User: The target is a radical SAM domain protein from Desulfamplus magnetovallimortis.

Target sequence: MAQKAGVSVISFGVESKNRSILNYYNKSIDFKLLDEILEEADRVGVFTIGNFIVGAPDDDEETIQESLNYAIHSRFDDVNVKLLDYMIGSELYERLPENIKKGHIHLFSCSENGLTKHSKAELMAFQDKFLTEFQNSRKLKLLMKINKNGPPYYTEKIG

Starting minibinder: MKRSEAKALIRFIRSALREILRLAREIRAGDEDVLYTKRELKEALRSAKRLIRRLKRTSPSLRREIERLEELFRDVRDFVYSS

The predicted pose of the binder on its target:
Amino acid sequence: MAQKAGVSVISFGVESKNRSILNYYNKSIDFKLLDEILEEADRVGVFTIGNFIVGAPDDDEETIQESLNYAIHSRFDDVNVKLLDYMIGSELYERLPENIKKGHIHLFSCSENGLTKHSKAELMAFQDKFLTEFQNSRKLKLLMKINKNGPPYYTEKIG
Amino acid sequence: MKRSEAKALIRFIRSALREILRLAREIRAGDEDVLYTKRELKEALRSAKRLIRRLKRTSPSLRREIERLEELFRDVRDFVYSS
Repeated sequence: MAQKAGVSVISFGVESKNRSILNYYNKSIDFKLLDEILEEADRVGVFTIGNFIVGAPDDDEETIQESLNYAIHSRFDDVNVKLLDYMIGSELYERLPENIKKGHIHLFSCSENGLTKHSKAELMAFQDKFLTEFQNSRKLKLLMKINKNGPPYYTEKIG
Repeated sequence: MKRSEAKALIRFIRSALREILRLAREIRAGDEDVLYTKRELKEALRSAKRLIRRLKRTSPSLRREIERLEELFRDVRDFVYSS
């Protein structure tokens, strides 16, 4: 059996579906264009990964759910979900007040660090829910797309 | 179909059926944030049925496991189709 050729993978920085949260990251995303790009990637067999961040100061359960809803209904093959971490040298870190920075090389955006209303544990729970629900949604989409030649292909994806 | 592939497919279908049931329970409970419609759950059930039929034809040595999967399928189908 010939070894499979490497699959092309493209990773996208989405961060959030919510416009206010995106503005916090200084990002503007044309989601209609993104969806078109993902559709073409799917057609030509390119694997796509959406990167999301939870923990912006104004992030809450509703804004995180908005991102999850988008991800599940999108053509993304996979997602990564990160907790916001303010790294020294980054634009976001440099915007923090000096009394918060206190010489730290990095700071997670959580209530323990005075940066958001949610504890680190709560943000990790949002992250876990996001990943779990997204992964489950891909199972059902695979089931709904199976055709006459589907089982061998989907078995590789499943395993 | 290889035995290892059949076992993996059985695990996948079981996991998907459990997720369909979980979603169907949320719909019946009136949860407005359920990400799949009842129609989409029915589509997934039809796909699961086709895969189970293929397992029965191609993996007779796994008859007991497939029969347990069919029992779960019927229970989930009945729940989804009940109003």

Advisor: Every structure and binding outcome here is predicted by computation rather than measured.

User: Do the binder mutations Leu35 to Tyr and Ser47 to Ala strengthen or weaken the predicted complex?

Advisor: They strengthen it, making this mutant the template, the design that new mutations build on. In the binder's loop, Tyr35 keeps leucine's contact with target Ile72 and backbone hydrogen bond to target His73, and reaches target Ser137. In helix 2, Ala47 gives up a hydrogen bond to the backbone of target Leu143 but nestles against that residue and its neighbor Met144, a greasy patch that plausibly suits a methyl group. Binder Arg50 also gains a hydrogen bond to target Asn147.

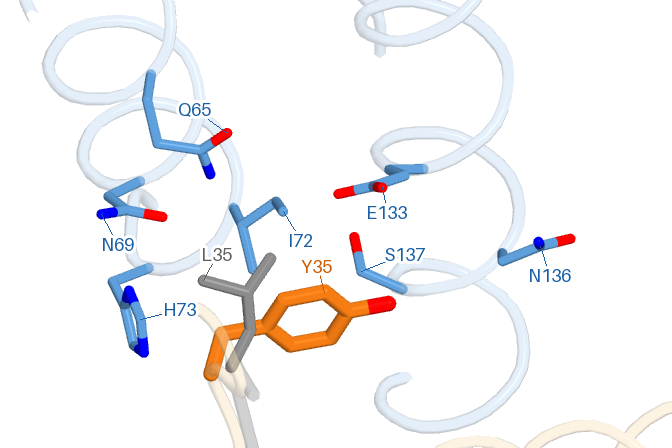
Leu35 to Tyr near target Ile72, His73 and Ser137, with the old side chain gray, the new one orange and target residues blue. The close-ups each come from a single predicted structure, whose polar contacts are dashed; a bond that most other predictions lack is treated as absent in the text.

User: Say whether Glu26 to Arg with Ala44 to His is expected to hurt or help binding.

Advisor: It helps in the prediction, and both join the template. Glu26 in binder helix 1 has no lasting contact, whereas arginine forms a salt bridge with target Glu133, as binder Arg22 now does too. In helix 2, Ala44 meets only target Met144, while histidine also covers target Leu140 and Leu143. Charge pairing, fuller packing or both may be responsible.

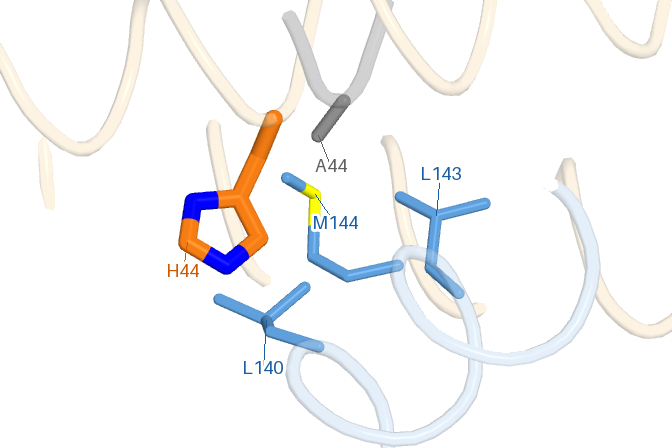
Ala44 to His beside target Leu140, Leu143 and Met144.

User: Is predicted binding gained or reduced with Glu5 to Tyr and His44 to Val?

Advisor: Neither; it is about level, so the template stays. Early in binder helix 1, Tyr5 trades a faint touch on target Thr155 for packing against target Pro151. Val44 keeps target Met144 but loses both leucines. Binder Leu51 picks up target Leu143, so gains and losses may cancel.

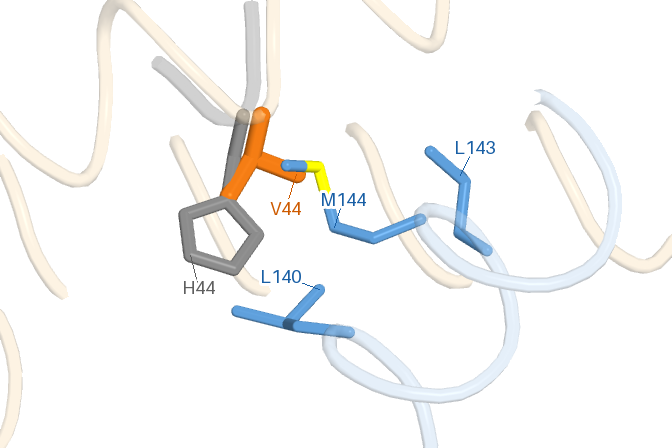
His44 to Val beside target Leu140, Leu143 and Met144.

User: Is modelled binding enhanced by Arg28 to Lys with Asp33 to Tyr?

Advisor: Yes, it is enhanced, and both are carried forward. Binder position 28 stays off the target with either residue. In the binder's loop, Asp33 touches target Gln65 but puts a negative charge near target Glu61; tyrosine is neutral and rests against both. Relief of that repulsion is a likely explanation.

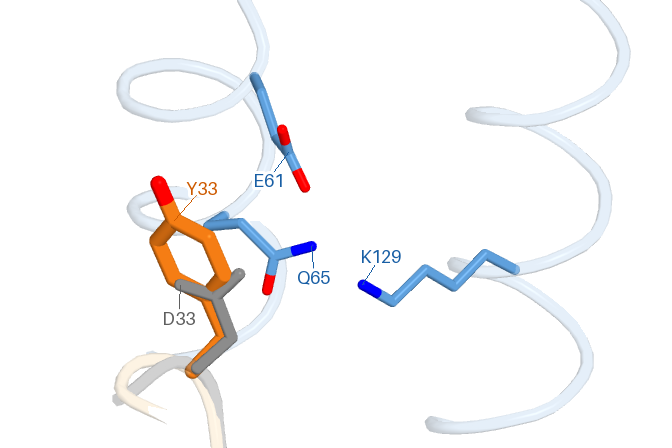
Asp33 to Tyr near target Glu61, Gln65 and Lys129.

User: Do Arg50 to Asn, Arg54 to Tyr and Ser82 to Ala improve predicted binding?

Advisor: Yes, predicted binding goes up, and this is the new template. In binder helix 2, Asn50 preserves arginine's hydrogen bond to target Asn147 with less packing. Tyr54 takes over the contact with target Pro151, and aromatic rings often stack well on proline. Position 82 in helix 3 has no stable contact either way. With the partners so little changed, the source of the gain is uncertain.

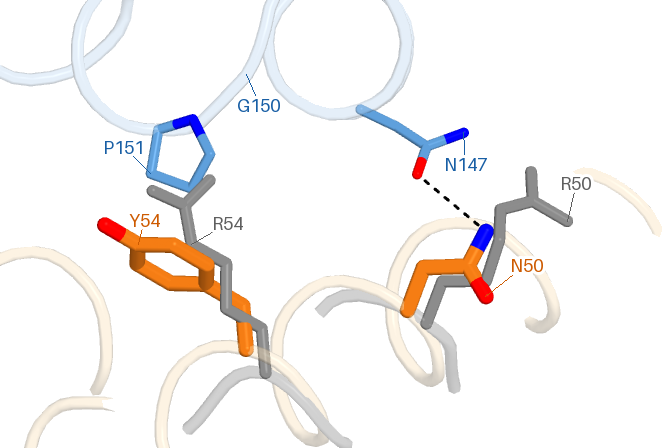
Arg54 to Tyr and Arg50 to Asn near target Asn147, Gly150 and Pro151.

User: In the model, do Glu5 to Met and Leu23 to Thr tighten or loosen the complex?

Advisor: They loosen it, and both are dropped. Met5 only grazes target Thr155, where glutamate packs. Further along binder helix 1, Thr23 loses leucine's light touch on target Leu140, and binder His44 slips off target Leu143. Threonine is smaller and less suited to a helix, so it may give this patch poorer support.

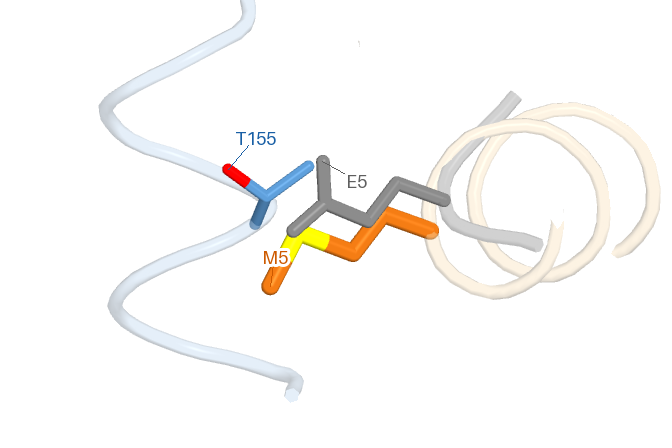
Glu5 to Met beside target Thr155.

User: Do Arg26 to Trp and Tyr35 to His strengthen or weaken the modelled complex?

Advisor: They do neither, and the template is unchanged. Trp26 lies against target Lys129 and Glu133, losing arginine's salt bridge to the glutamate but also its unfavorable closeness to the lysine, perhaps an even trade. His35 retains what tyrosine has in this template, including a hydrogen bond to target Gln65 and packing on target Leu68 and Ile72. It adds a hydrogen bond to target Asn69.

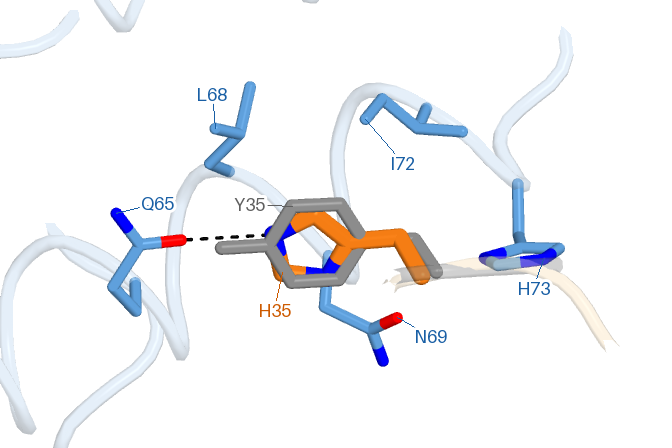
Tyr35 to His among target Gln65, Leu68, Asn69, Ile72 and His73.

User: Would Arg22 to Pro with Glu40 to Gln hurt or help predicted binding?

Advisor: It hurts badly in the prediction, and neither is kept. Pro22 loses arginine's salt bridge to target Glu133. Proline also lacks the backbone NH that a helix needs, so it may distort binder helix 1, whose Leu9 and Phe12 both leave target Tyr154. In helix 2, Gln40 skims target His73 just as glutamate does, making proline the likelier cause.

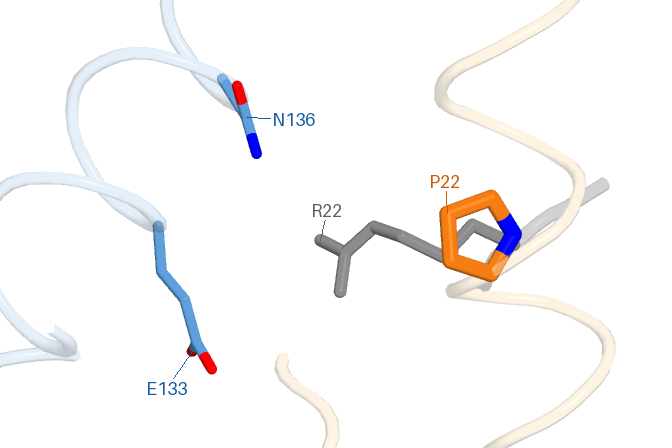
Arg22 to Pro near target Glu133 and Asn136.

User: With Glu5 to Trp and Ala8 to Ser, is computed binding gained or reduced?

Advisor: Neither; it barely moves, and the template stands. Trp5 meets target Thr155, as glutamate does. Ser8, also in binder helix 1, keeps alanine's backbone hydrogen bond to target Tyr154 and adds side-chain bonding and packing there. A new hydrogen bond may earn little when it replaces one to water.

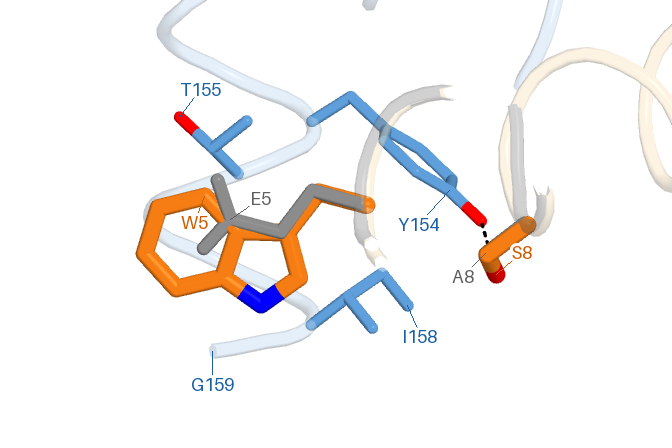
Ala8 to Ser and Glu5 to Trp near target Tyr154, Thr155 and Ile158.

User: Does the mutant with Tyr54 to Phe and Ala82 to Ser have enhanced predicted binding?

Advisor: No, it is essentially unaltered, so neither is adopted. Phe54 sits against target Pro151 like tyrosine, suggesting the hydroxyl is dispensable. Binder position 82 remains away from the target, and restoring its serine at no apparent cost hints that alanine contributes little.

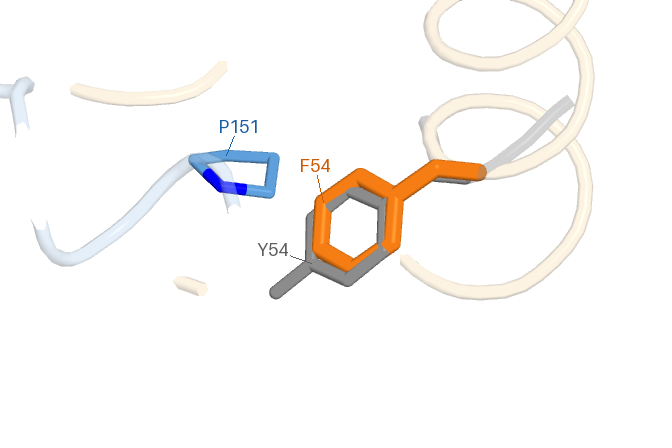
Tyr54 to Phe beside target Pro151.

User: Do Glu5 to Lys and Tyr33 to Phe make the binder bind better in the model?

Advisor: No, modelled binding stays about the same, as does the template. Lys5 still touches target Thr155 despite the reversed charge. Phe33 keeps tyrosine's packing against target Glu61 and Gln65, so an uncharged ring seems sufficient there.

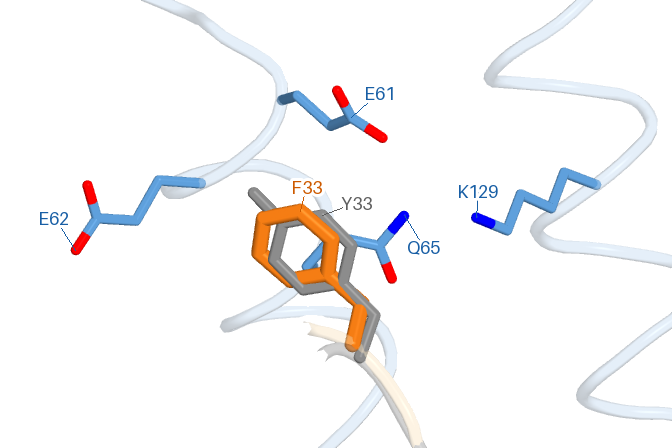
Tyr33 to Phe near target Glu61, Glu62 and Gln65.

User: Is the computed complex tighter or looser with Phe12 to Val and Ile13 to Leu?

Advisor: It is tighter, and both enter the template. In binder helix 1, Phe12 spreads across target Lys139, Leu142, Leu143, Ile146 and Tyr154; valine keeps just Leu142 and Ile146. Leu13 brushes target Leu143, where isoleucine has no regular contact. Binder Ser15 loses its hydrogen bond to target Lys139, but binder Leu9 gains target Ile146, and binder Ala16 and Ala48 gain target Leu143. Less bulk may let these neighbors settle onto the hydrophobic surface.

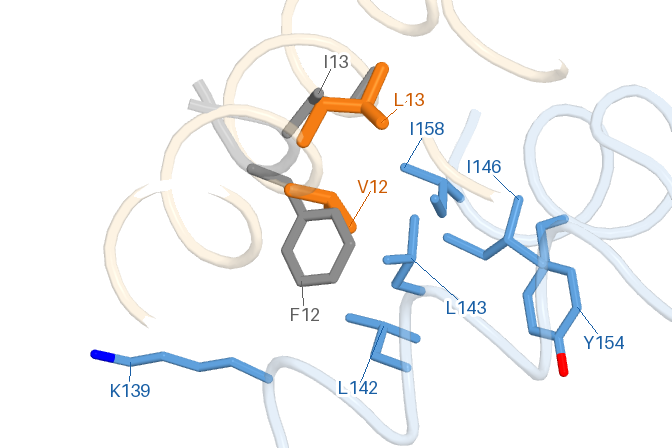
Phe12 to Val and Ile13 to Leu near target Leu142, Leu143, Ile146 and Tyr154.

User: Are Glu5 to Pro and Glu19 to Pro predicted to strengthen or weaken the complex?

Advisor: They weaken it, so the template is retained. Pro5 still contacts target Thr155, and Pro19 still contacts target Asn136 and Leu140 while shedding a negative charge near target Glu133. Proline in the middle of binder helix 1 may strain the backbone, however, and binder Tyr35 loses its hold on target Gln65, Leu68 and Asn69.

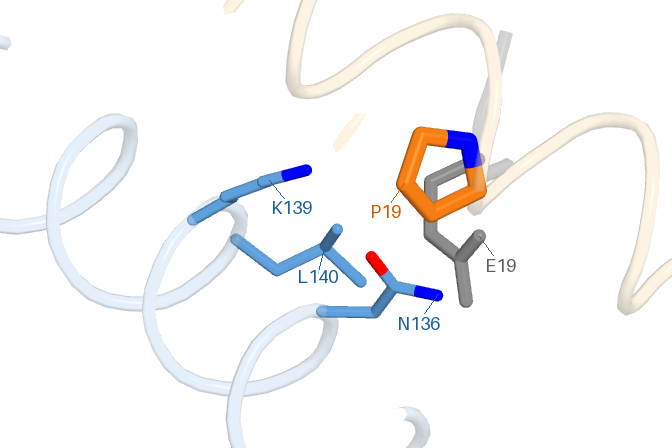
Glu19 to Pro near target Asn136, Lys139 and Leu140.

User: Say whether Ser15 to Asp with Tyr36 to Leu hurts or helps modelled binding.

Advisor: Neither, and the template carries on. In binder helix 1, Asp15 packs against target Lys139, which serine only skims, though no salt bridge appears. In the loop, Leu36 loses tyrosine's contact with target Ile72 and hardly reaches target Leu140. Binder Tyr35 shifts from target Gln65 and Leu68 toward Ser137. These changes may offset one another.

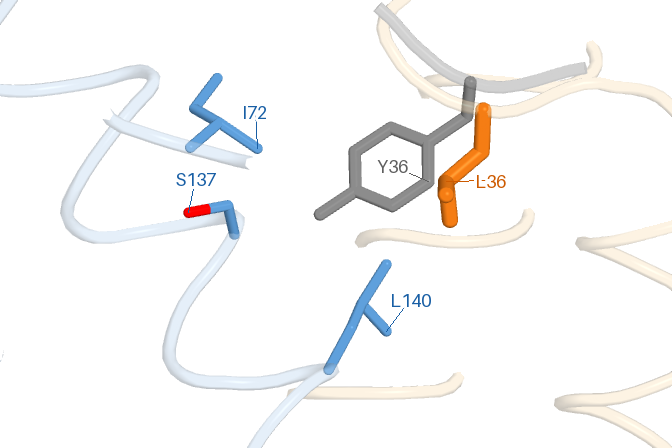
Tyr36 to Leu near target Ile72, Ser137 and Leu140.

User: Is predicted binding gained or reduced with Val12 to Leu and His44 to Phe?

Advisor: Reduced, so both are set aside. Leu12 reaches target Lys139 and Leu143 but loses target Ile146. Binder Leu9 and Ala16 lose the contacts they gain in the Val12 template, which fits the idea that bulk here holds the helix away. Phe44 keeps target Leu140 and Met144 but misses Leu143. Val44 misses it too without an overall penalty, so that loss alone is an unconvincing explanation.

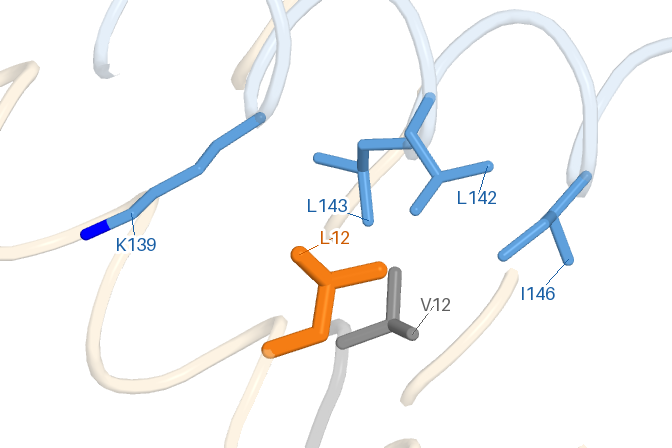
Val12 to Leu among target Lys139, Leu142, Leu143 and Ile146.

User: Is computed binding enhanced by Glu19 to Tyr with Ala48 to Thr?

Advisor: No, it is diminished, and neither is kept. Tyr19 looks favorable locally, keeping target Asn136 and Leu140 and turning the repulsion with target Glu133 into a hydrogen bond. But in binder helix 2, Thr48 loses alanine's contact with target Leu143. Binder Leu9 and Val12 also leave target Ile146, so either larger side chain may upset the hydrophobic fit.

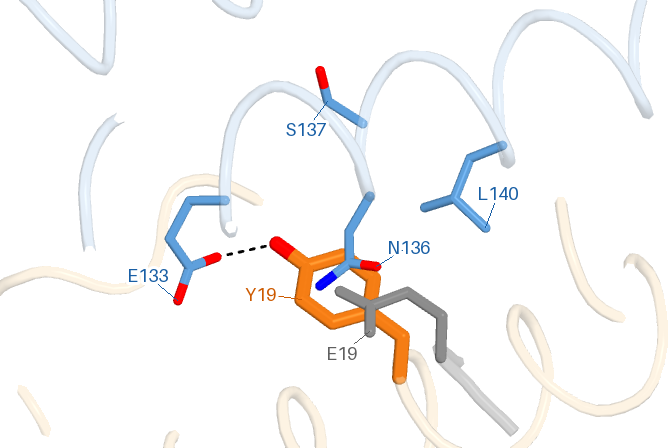
Glu19 to Tyr near target Glu133, Asn136, Ser137 and Leu140.

User: Which design comes out best, and what does this target want from a binder?

Advisor: The best is the template completed by Phe12 to Val and Ile13 to Leu. It is predicted to bind far better than the starting design, with a confidently modelled interface.

Final sequence: MKRSEAKALIRVLRSALREILRLARRIKAGDEYVYYTKRELKEHLRAAKNLIRYLKRTSPSLRREIERLEELFRDVRDFVYAS

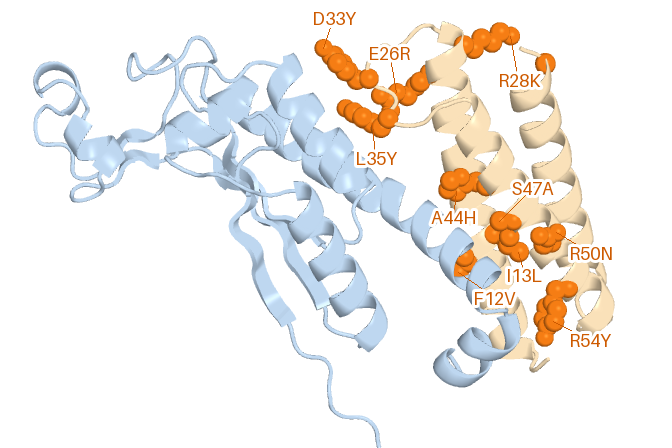
The final complex, with the target pale blue, the binder pale orange and side chains that differ from the start as orange spheres.

The predictions favor close packing on the target's hydrophobic stretch of Leu140, Leu142, Leu143, Met144 and Ile146. The binder covers it with compact side chains at Val12, Ala16, Ala47 and Ala48, flanked by Leu9, Ile20, His44 and Leu51.

Around that patch, they favor arginine at binder position 22 facing target Glu133, with arginine or tryptophan at 26. Uncharged rings suit binder position 33 beside target Glu61 and position 54 against target Pro151, while tyrosine or histidine suits 35 beside target Gln65 and Ile72. Binder position 5 accepts varied side chains.

Since the mutations come in groups, individual preferences remain inferences. The predictions argue against an acid at binder position 33, extra bulk at 12, threonine at 23 or 48, and above all proline in the middle of helix 1.